Minibinder variants against a Flavobacteriales glyoxalase

Target sequence: MTSKIELRENLNIEISESVTAEELFQNTVLRPVIKLQNDVFMTHFFHYLNNMKINWESFSSEKRNTFIENSFQKDNILKNTYIGMVIGMMDAEELQIYYKENKMFNKRIINMITERLKSQIVK

Starting binder sequence, 93 residues: SDQDNPEMSEAEQREKLRQIQERLREAGPGGLSAAELEVLRTQASQQIAIALDQAPNNGDNEEVDNSPAGKAEDAHFDGLFAARRTIRRWQAQ

This is the structural model for those sequences.
Amino acid sequence: MTSKIELRENLNIEISESVTAEELFQNTVLRPVIKLQNDVFMTHFFHYLNNMKINWESFSSEKRNTFIENSFQKDNILKNTYIGMVIGMMDAEELQIYYKENKMFNKRIINMITERLKSQIVK
Amino acid sequence: SDQDNPEMSEAEQREKLRQIQERLREAGPGGLSAAELEVLRTQASQQIAIALDQAPNNGDNEEVDNSPAGKAEDAHFDGLFAARRTIRRWQAQ
């Protein structure tokens, strides 16, 4: 049997004495899961653009960056879909930790996904 | 067409949204064909794209703009996303 944790890449993140519990969770759970889900994130975002009939190829790099940022800031359905794709890959114990500070973790998740998409689409 | 106008004002955007909302309200669930729903979906999606393209760009825009202009922008996005949500729900029926 393969656990959800076994699907994740080891990122070799060093643990600092000053790391908060929230930073530890981000580095040991959120970052590996977000890396794992990268292809799903990219596939969904291009589907989102296609449904909106956007001529993405006509956008400059600056316009692409702004559109990605604004979409994740303004469109709650998009945000909640991506958050679901992340938390759905957590085990039950990790999910319990997530819910103790889920507003803060959601903000970090969306920021990390936004930057990840921008780095891959600007090309 | 109206979607090709690079000078689409906020007033014009609000009127397009009002027309979409009115069409949905008048028809109700089951009152529109699949083809009619797809036309409305395309219109709503184009209006969402226009609004997203024109929204202010800042990396830390979690702060709510409580000015009348900021509240109007928030209400416009709320209306657009509610219309999109309704259309998608009716298409799935």

The site on the glyoxalase was mostly helical, comprising Y48, N51, M52, K63, T66, F67, E69, N70, S71, K74 and I77, with K53, I54, F59 and D75 in loops. All structures and outcomes here were computed, and none was measured at the bench. Mutations refer to the binder, and each design was made from and compared with the reference, meaning the best design up to that point. The first reference was the starting binder, which could not be placed reliably on the target.

With R84→K in helix 4, the binder was predicted to bind less tightly than the reference. Lysine kept the positive charge on a shorter side chain, but neither version had a dependable pose, so no contacts explained the drop.

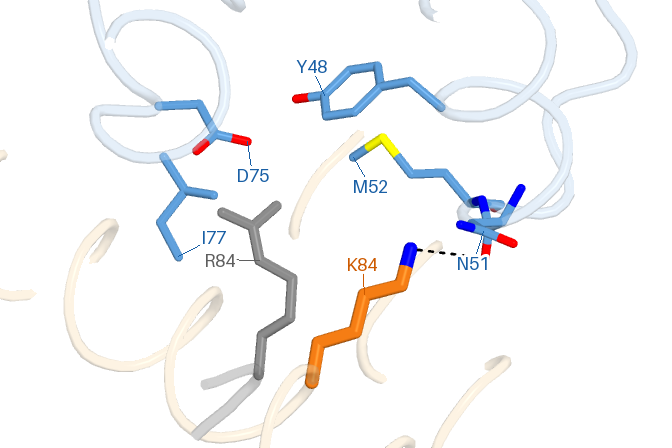
R84→K beside target N51, M52 and D75, with the old side chain in gray, the new one in orange and target residues in blue. Dashes in these pictures mark polar contacts in a single prediction; some don't hold up in repeat predictions, and the text doesn't count them.

When the binder acquired F81→G, also in helix 4, the modelled complex became less stable. Its placement stayed uncertain. Glycine removes a large nonpolar surface and tends to loosen helices, and either effect could have contributed.

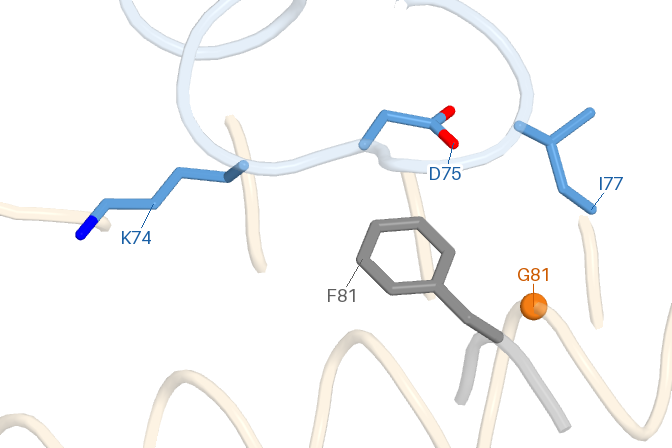
F81→G with target K74, D75 and I77.

For the loop variant N61→D, expected binding was on par with the reference's. This design did settle on the target, with the aspartate against target Q73, but it was not carried forward.

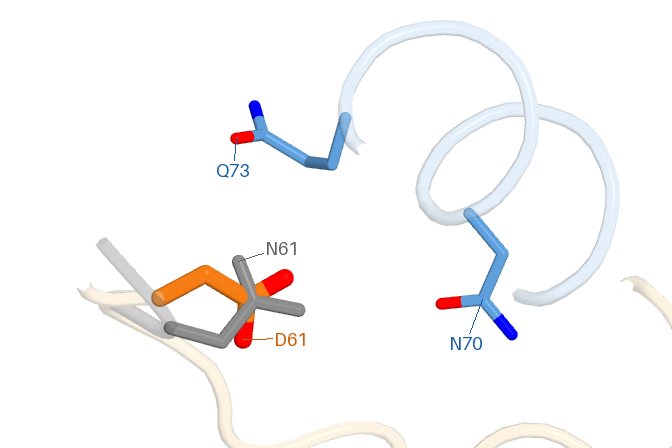
N61→D near target N70 and Q73.

A design combining V39→R in helix 2 with the loop mutations N57→A and N61→D was predicted to bind about as tightly as the reference. Its position was unresolved, so the contact seen with N61→D alone could not be confirmed.

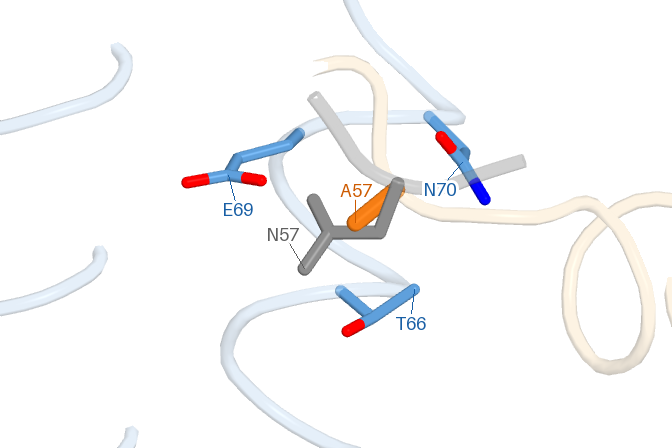
N57→A with target T66, E69 and N70.

With N57→K alone, the computed complex was about as stable as before. A positive charge in this loop produced no clear binding mode, and the starting binder remained the reference.

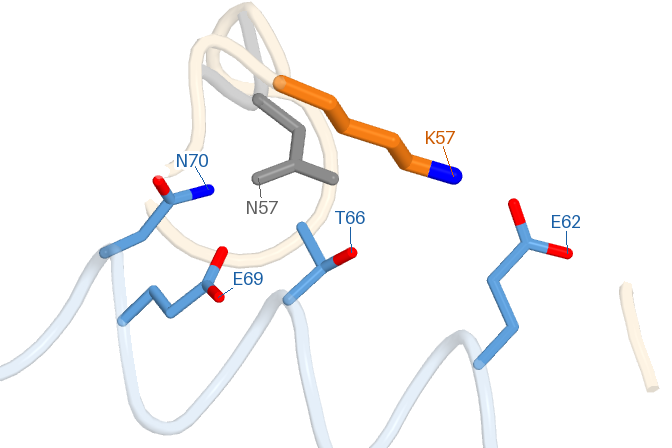
N57→K among target E62, T66, E69 and N70.

For R84→H in helix 4, binding was expected to be far stronger than the reference's. The binder now took a defined position, with the histidine hydrogen bonding to the backbone of target N51 and resting against target N51 and M52. A compact ring with polar nitrogens probably suited this spot better than the long, charged arginine or lysine. This design became the reference.

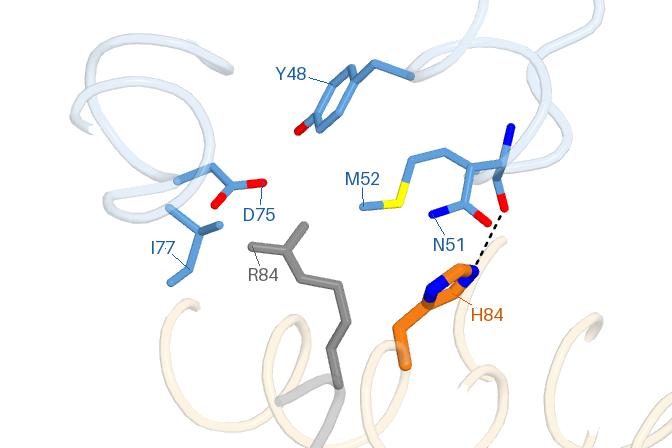
R84→H beside target N51, M52 and D75.

Adding D53→L in helix 2 gave a design predicted to bind far more tightly still. The aspartate had only grazed target K63, whereas the leucine nestled among target F59, K63, T66 and F67. Binder T42 also gained a contact with target K53. Two aromatic rings and the nonpolar parts of lysine and threonine make a greasy patch, which likely favored leucine over a charge that is costly to bury. The mutation joined H84 in the reference.

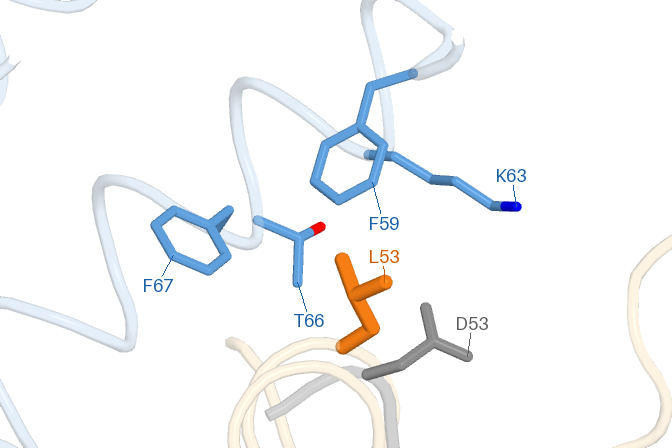
D53→L with target F59, K63, T66 and F67.

Once the binder took on N57→Q in the loop and H84→F and R88→L in helix 4, the modelled complex was less stable. Position 57 traded a hydrogen bond to target E69 for one to target T66. Phenylalanine kept the histidine's packing, but positions 84 and 88 both lost their hydrogen bonds to target N51. Elsewhere, contacts with target K53 thinned, while gains included a salt bridge from binder R85 to target D75. The lost bonds to N51 were a plausible cause, though the three mutations could not be separated.

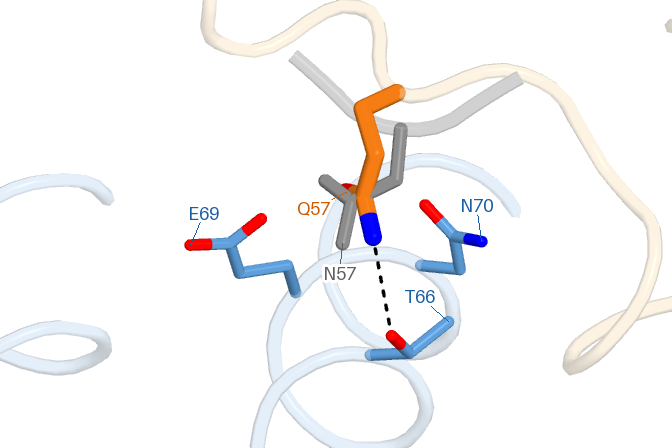
N57→Q near target T66, E69 and N70.

For L52→F and L53→K in helix 2 with E62→L in helix 3, expected binding was far weaker, and the binder no longer had a reliable placement. In the reference, binder L52 lay against target F67, N70, S71 and K74, while binder E62 only brushed target K107 and N111. Returning a charge to the nonpolar patch around position 53 may have hurt, as may the extra bulk at 52.

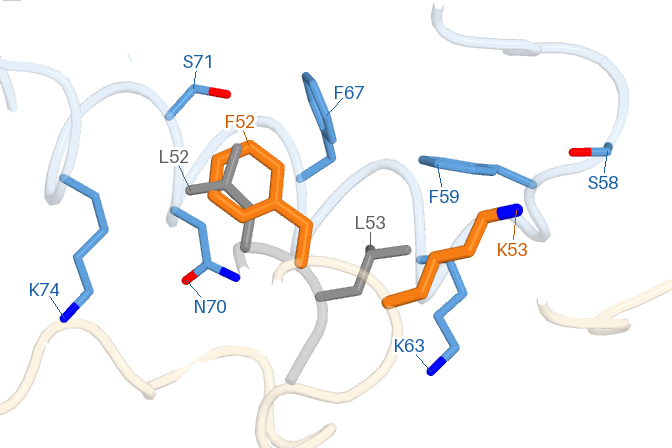
L52→F and L53→K with target F59, K63, F67, N70 and K74.

The R41→F variant, in helix 2, was predicted to bind about as tightly as the reference, which stayed in place. Arginine had hydrogen bonded to the backbone of target N51 but held its positive charge close to target K53. Phenylalanine still leaned on that lysine, with neither the bond nor the repulsion, so the two effects may have cancelled. Binder T42 also lost its contact with target K53, and binder S45 its hydrogen bond to the backbone of target M52.

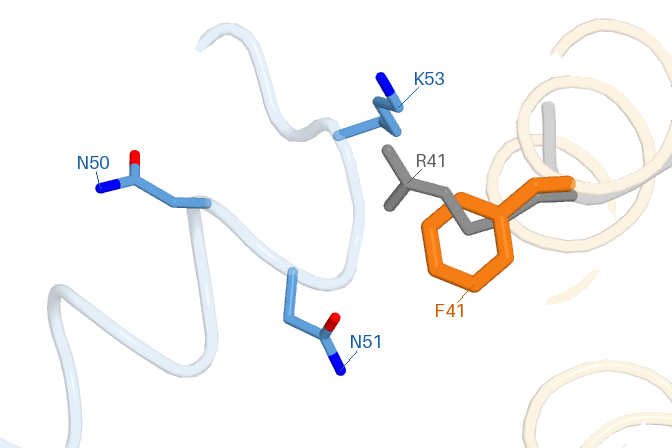
R41→F beside target N50, N51 and K53.

With I48→M in helix 2 and F77→Y and R85→E in helix 4, the computed complex was far less stable. Positions 48 and 77 still met target M52 and K74, respectively, but the glutamate lost the arginine's contact with target I77. Binder F81 also came away from target M52, and binder H84 stopped packing against target N51. An acid near target D75 might have unsettled helix 4, although none of these mutations was tested alone.

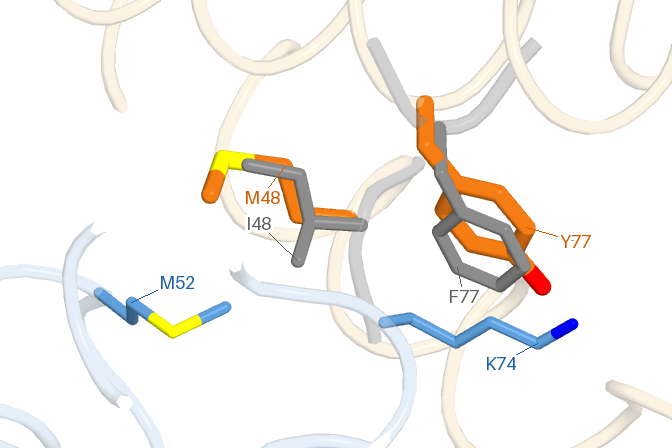
I48→M and F77→Y with target M52 and K74.

For R88→F in helix 4, binding was expected to be weaker than the reference's. The arginine's hydrogen bond to target N51 gave way to a glancing contact. Binder H84 lost its packing against the same residue, and binder S45 its bond to the backbone of target M52. Together with the earlier design containing R88→L, this suggested that position 88 needed a side chain able to hydrogen bond.

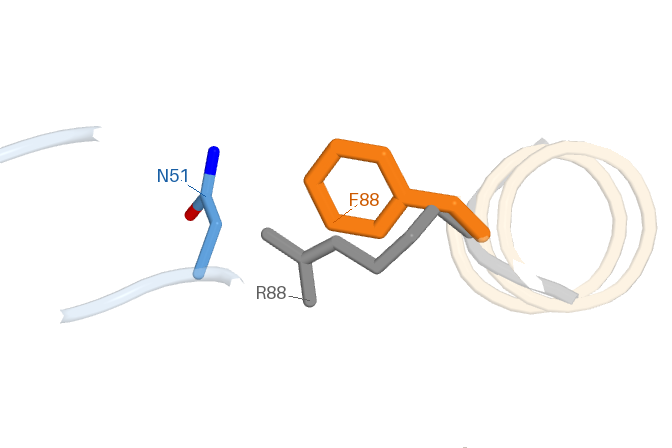
R88→F next to target N51.

The design with R41→H in helix 2, N57→Q in the loop and D65→E in helix 3 was predicted to bind more tightly than the reference. Histidine kept both the hydrogen bond to the backbone of target N51 and the packing against target K53, without the arginine's opposing positive charge. Glutamine lost the bond to target E69 and only skimmed the surface, and position 65 made no lasting contact in either form. R41→H offered the likeliest explanation, but it was not isolated. All three mutations passed into the new reference.

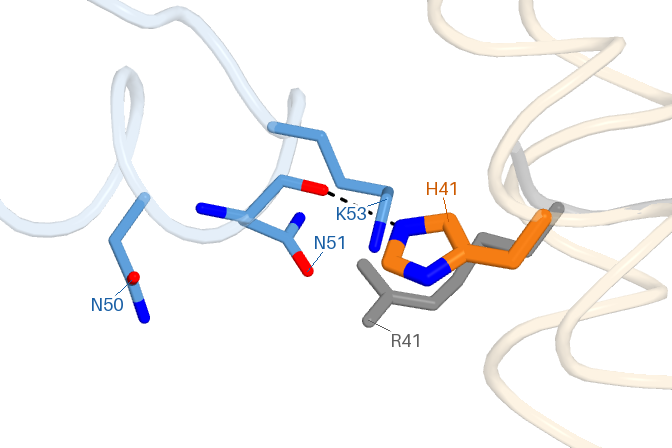
R41→H beside target N50, N51 and K53.

When the binder acquired L52→F and L53→F in helix 2 and F77→V in helix 4, the modelled complex became far less stable. Each new side chain kept its predecessor's partners, so the visible changes lay elsewhere. Binder S45 stopped packing against target M52, binder F81 left target K74, and a hydrogen bond to target N70 passed from the backbone of binder A55 to binder Q57. The larger rings may have wedged helix 2 outward, or valine may have covered target K74 less well.

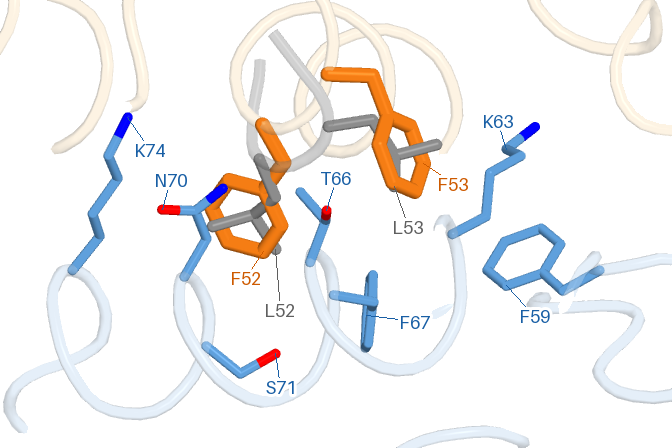
L52→F and L53→F with target F59, K63, F67, N70 and K74.

For D4→Y, in the loop near the binder's N terminus, expected binding matched the reference's. The aspartate had made fleeting contact with target K63, and the tyrosine found no consistent partner, while binder D2 formed a salt bridge with that lysine. The mutation was not kept.

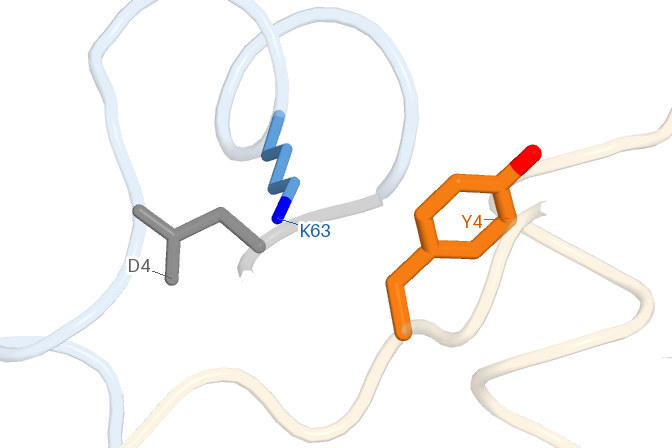
D4→Y near target K63, with the old binder laid onto the new pose.

A design carrying T42→D in helix 2 and the loop mutations N5→I and Q57→N was predicted to bind about as tightly as the reference. The aspartate added a salt bridge to the existing contact with target K53, the isoleucine reached target F59 where N5 had grazed target K63, and position 57 remained marginal. The contacts did not explain why these additions brought no gain, and the reference was unchanged.

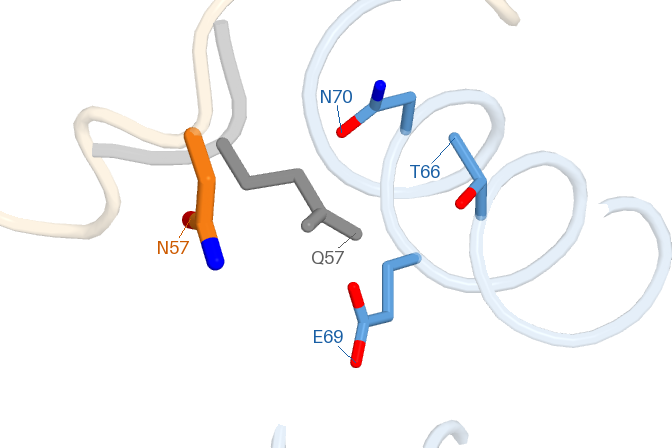
Q57→N with target T66, E69 and N70.

With D4→Y in the N-terminal loop, A49→K in helix 2 and F81→N in helix 4, the computed complex was far less stable. Binder F81 had spanned target M52, K74 and D75, whereas asparagine hydrogen bonded to target D75 and met target I77. The lysine reached target F59, where alanine had brushed target I54. Despite new contacts, including a salt bridge from binder E62 to target K107, binder H84 lost target M52 and binder T42 lost target K53. Since D4→Y alone had been neutral, the missing ring, the bulky charge at 49 or both were probably responsible.

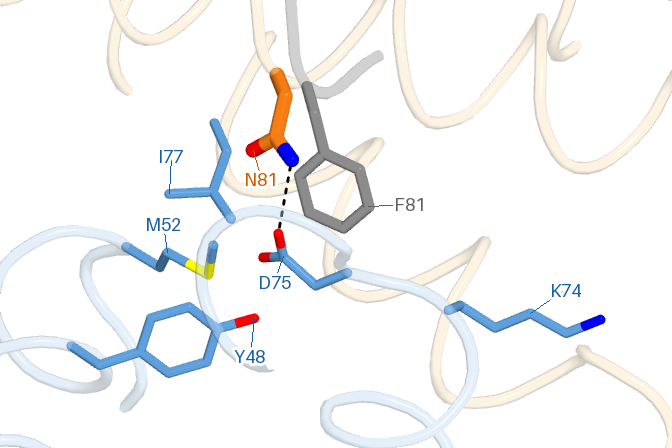
F81→N among target Y48, M52, K74, D75 and I77.

The best design overall carried R41→H, D53→L, N57→Q, D65→E and R84→H. It had a confidently modelled interface and was predicted to bind far more strongly than the starting binder.

Final binder sequence: SDQDNPEMSEAEQREKLRQIQERLREAGPGGLSAAELEVLHTQASQQIAIALLQAPQNGDNEEVENSPAGKAEDAHFDGLFAAHRTIRRWQAQ

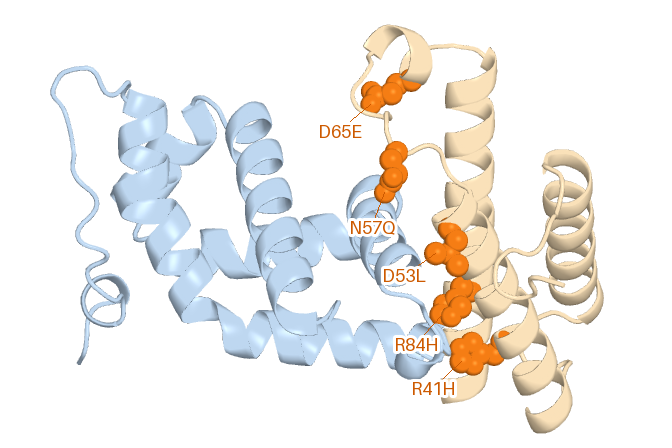
The whole final complex, with the target in pale blue, the binder in pale orange and side chains that differ from the start as orange spheres.

The predictions favored an interface carried by binder helices 2 and 4. The clearest preferences were leucine at 53, against the nonpolar patch at target F59 and F67, and histidine at 84, combining packing on target M52 with a hydrogen bond to the backbone of target N51. That target asparagine also took hydrogen bonds from binder R88 and H41, the latter avoiding a like charge beside target K53. Binder I48, L52, F77 and F81 supplied nonpolar contacts across target M52, F67 and K74, and binder R85 lay against target I77. Salt bridges from binder E38 and E73 to target K53 and K74, respectively, were present but untested.

The predictions went against aspartate at 53, arginine or lysine at 84, phenylalanine at 88 and glycine at 81. Evidence from combined mutations alone also counted against lysine at 49 or 53, aromatic rings at 52 or 53, asparagine at 81 and glutamate at 85. The loop mutations at 4, 57 and 61 made little difference when tried singly.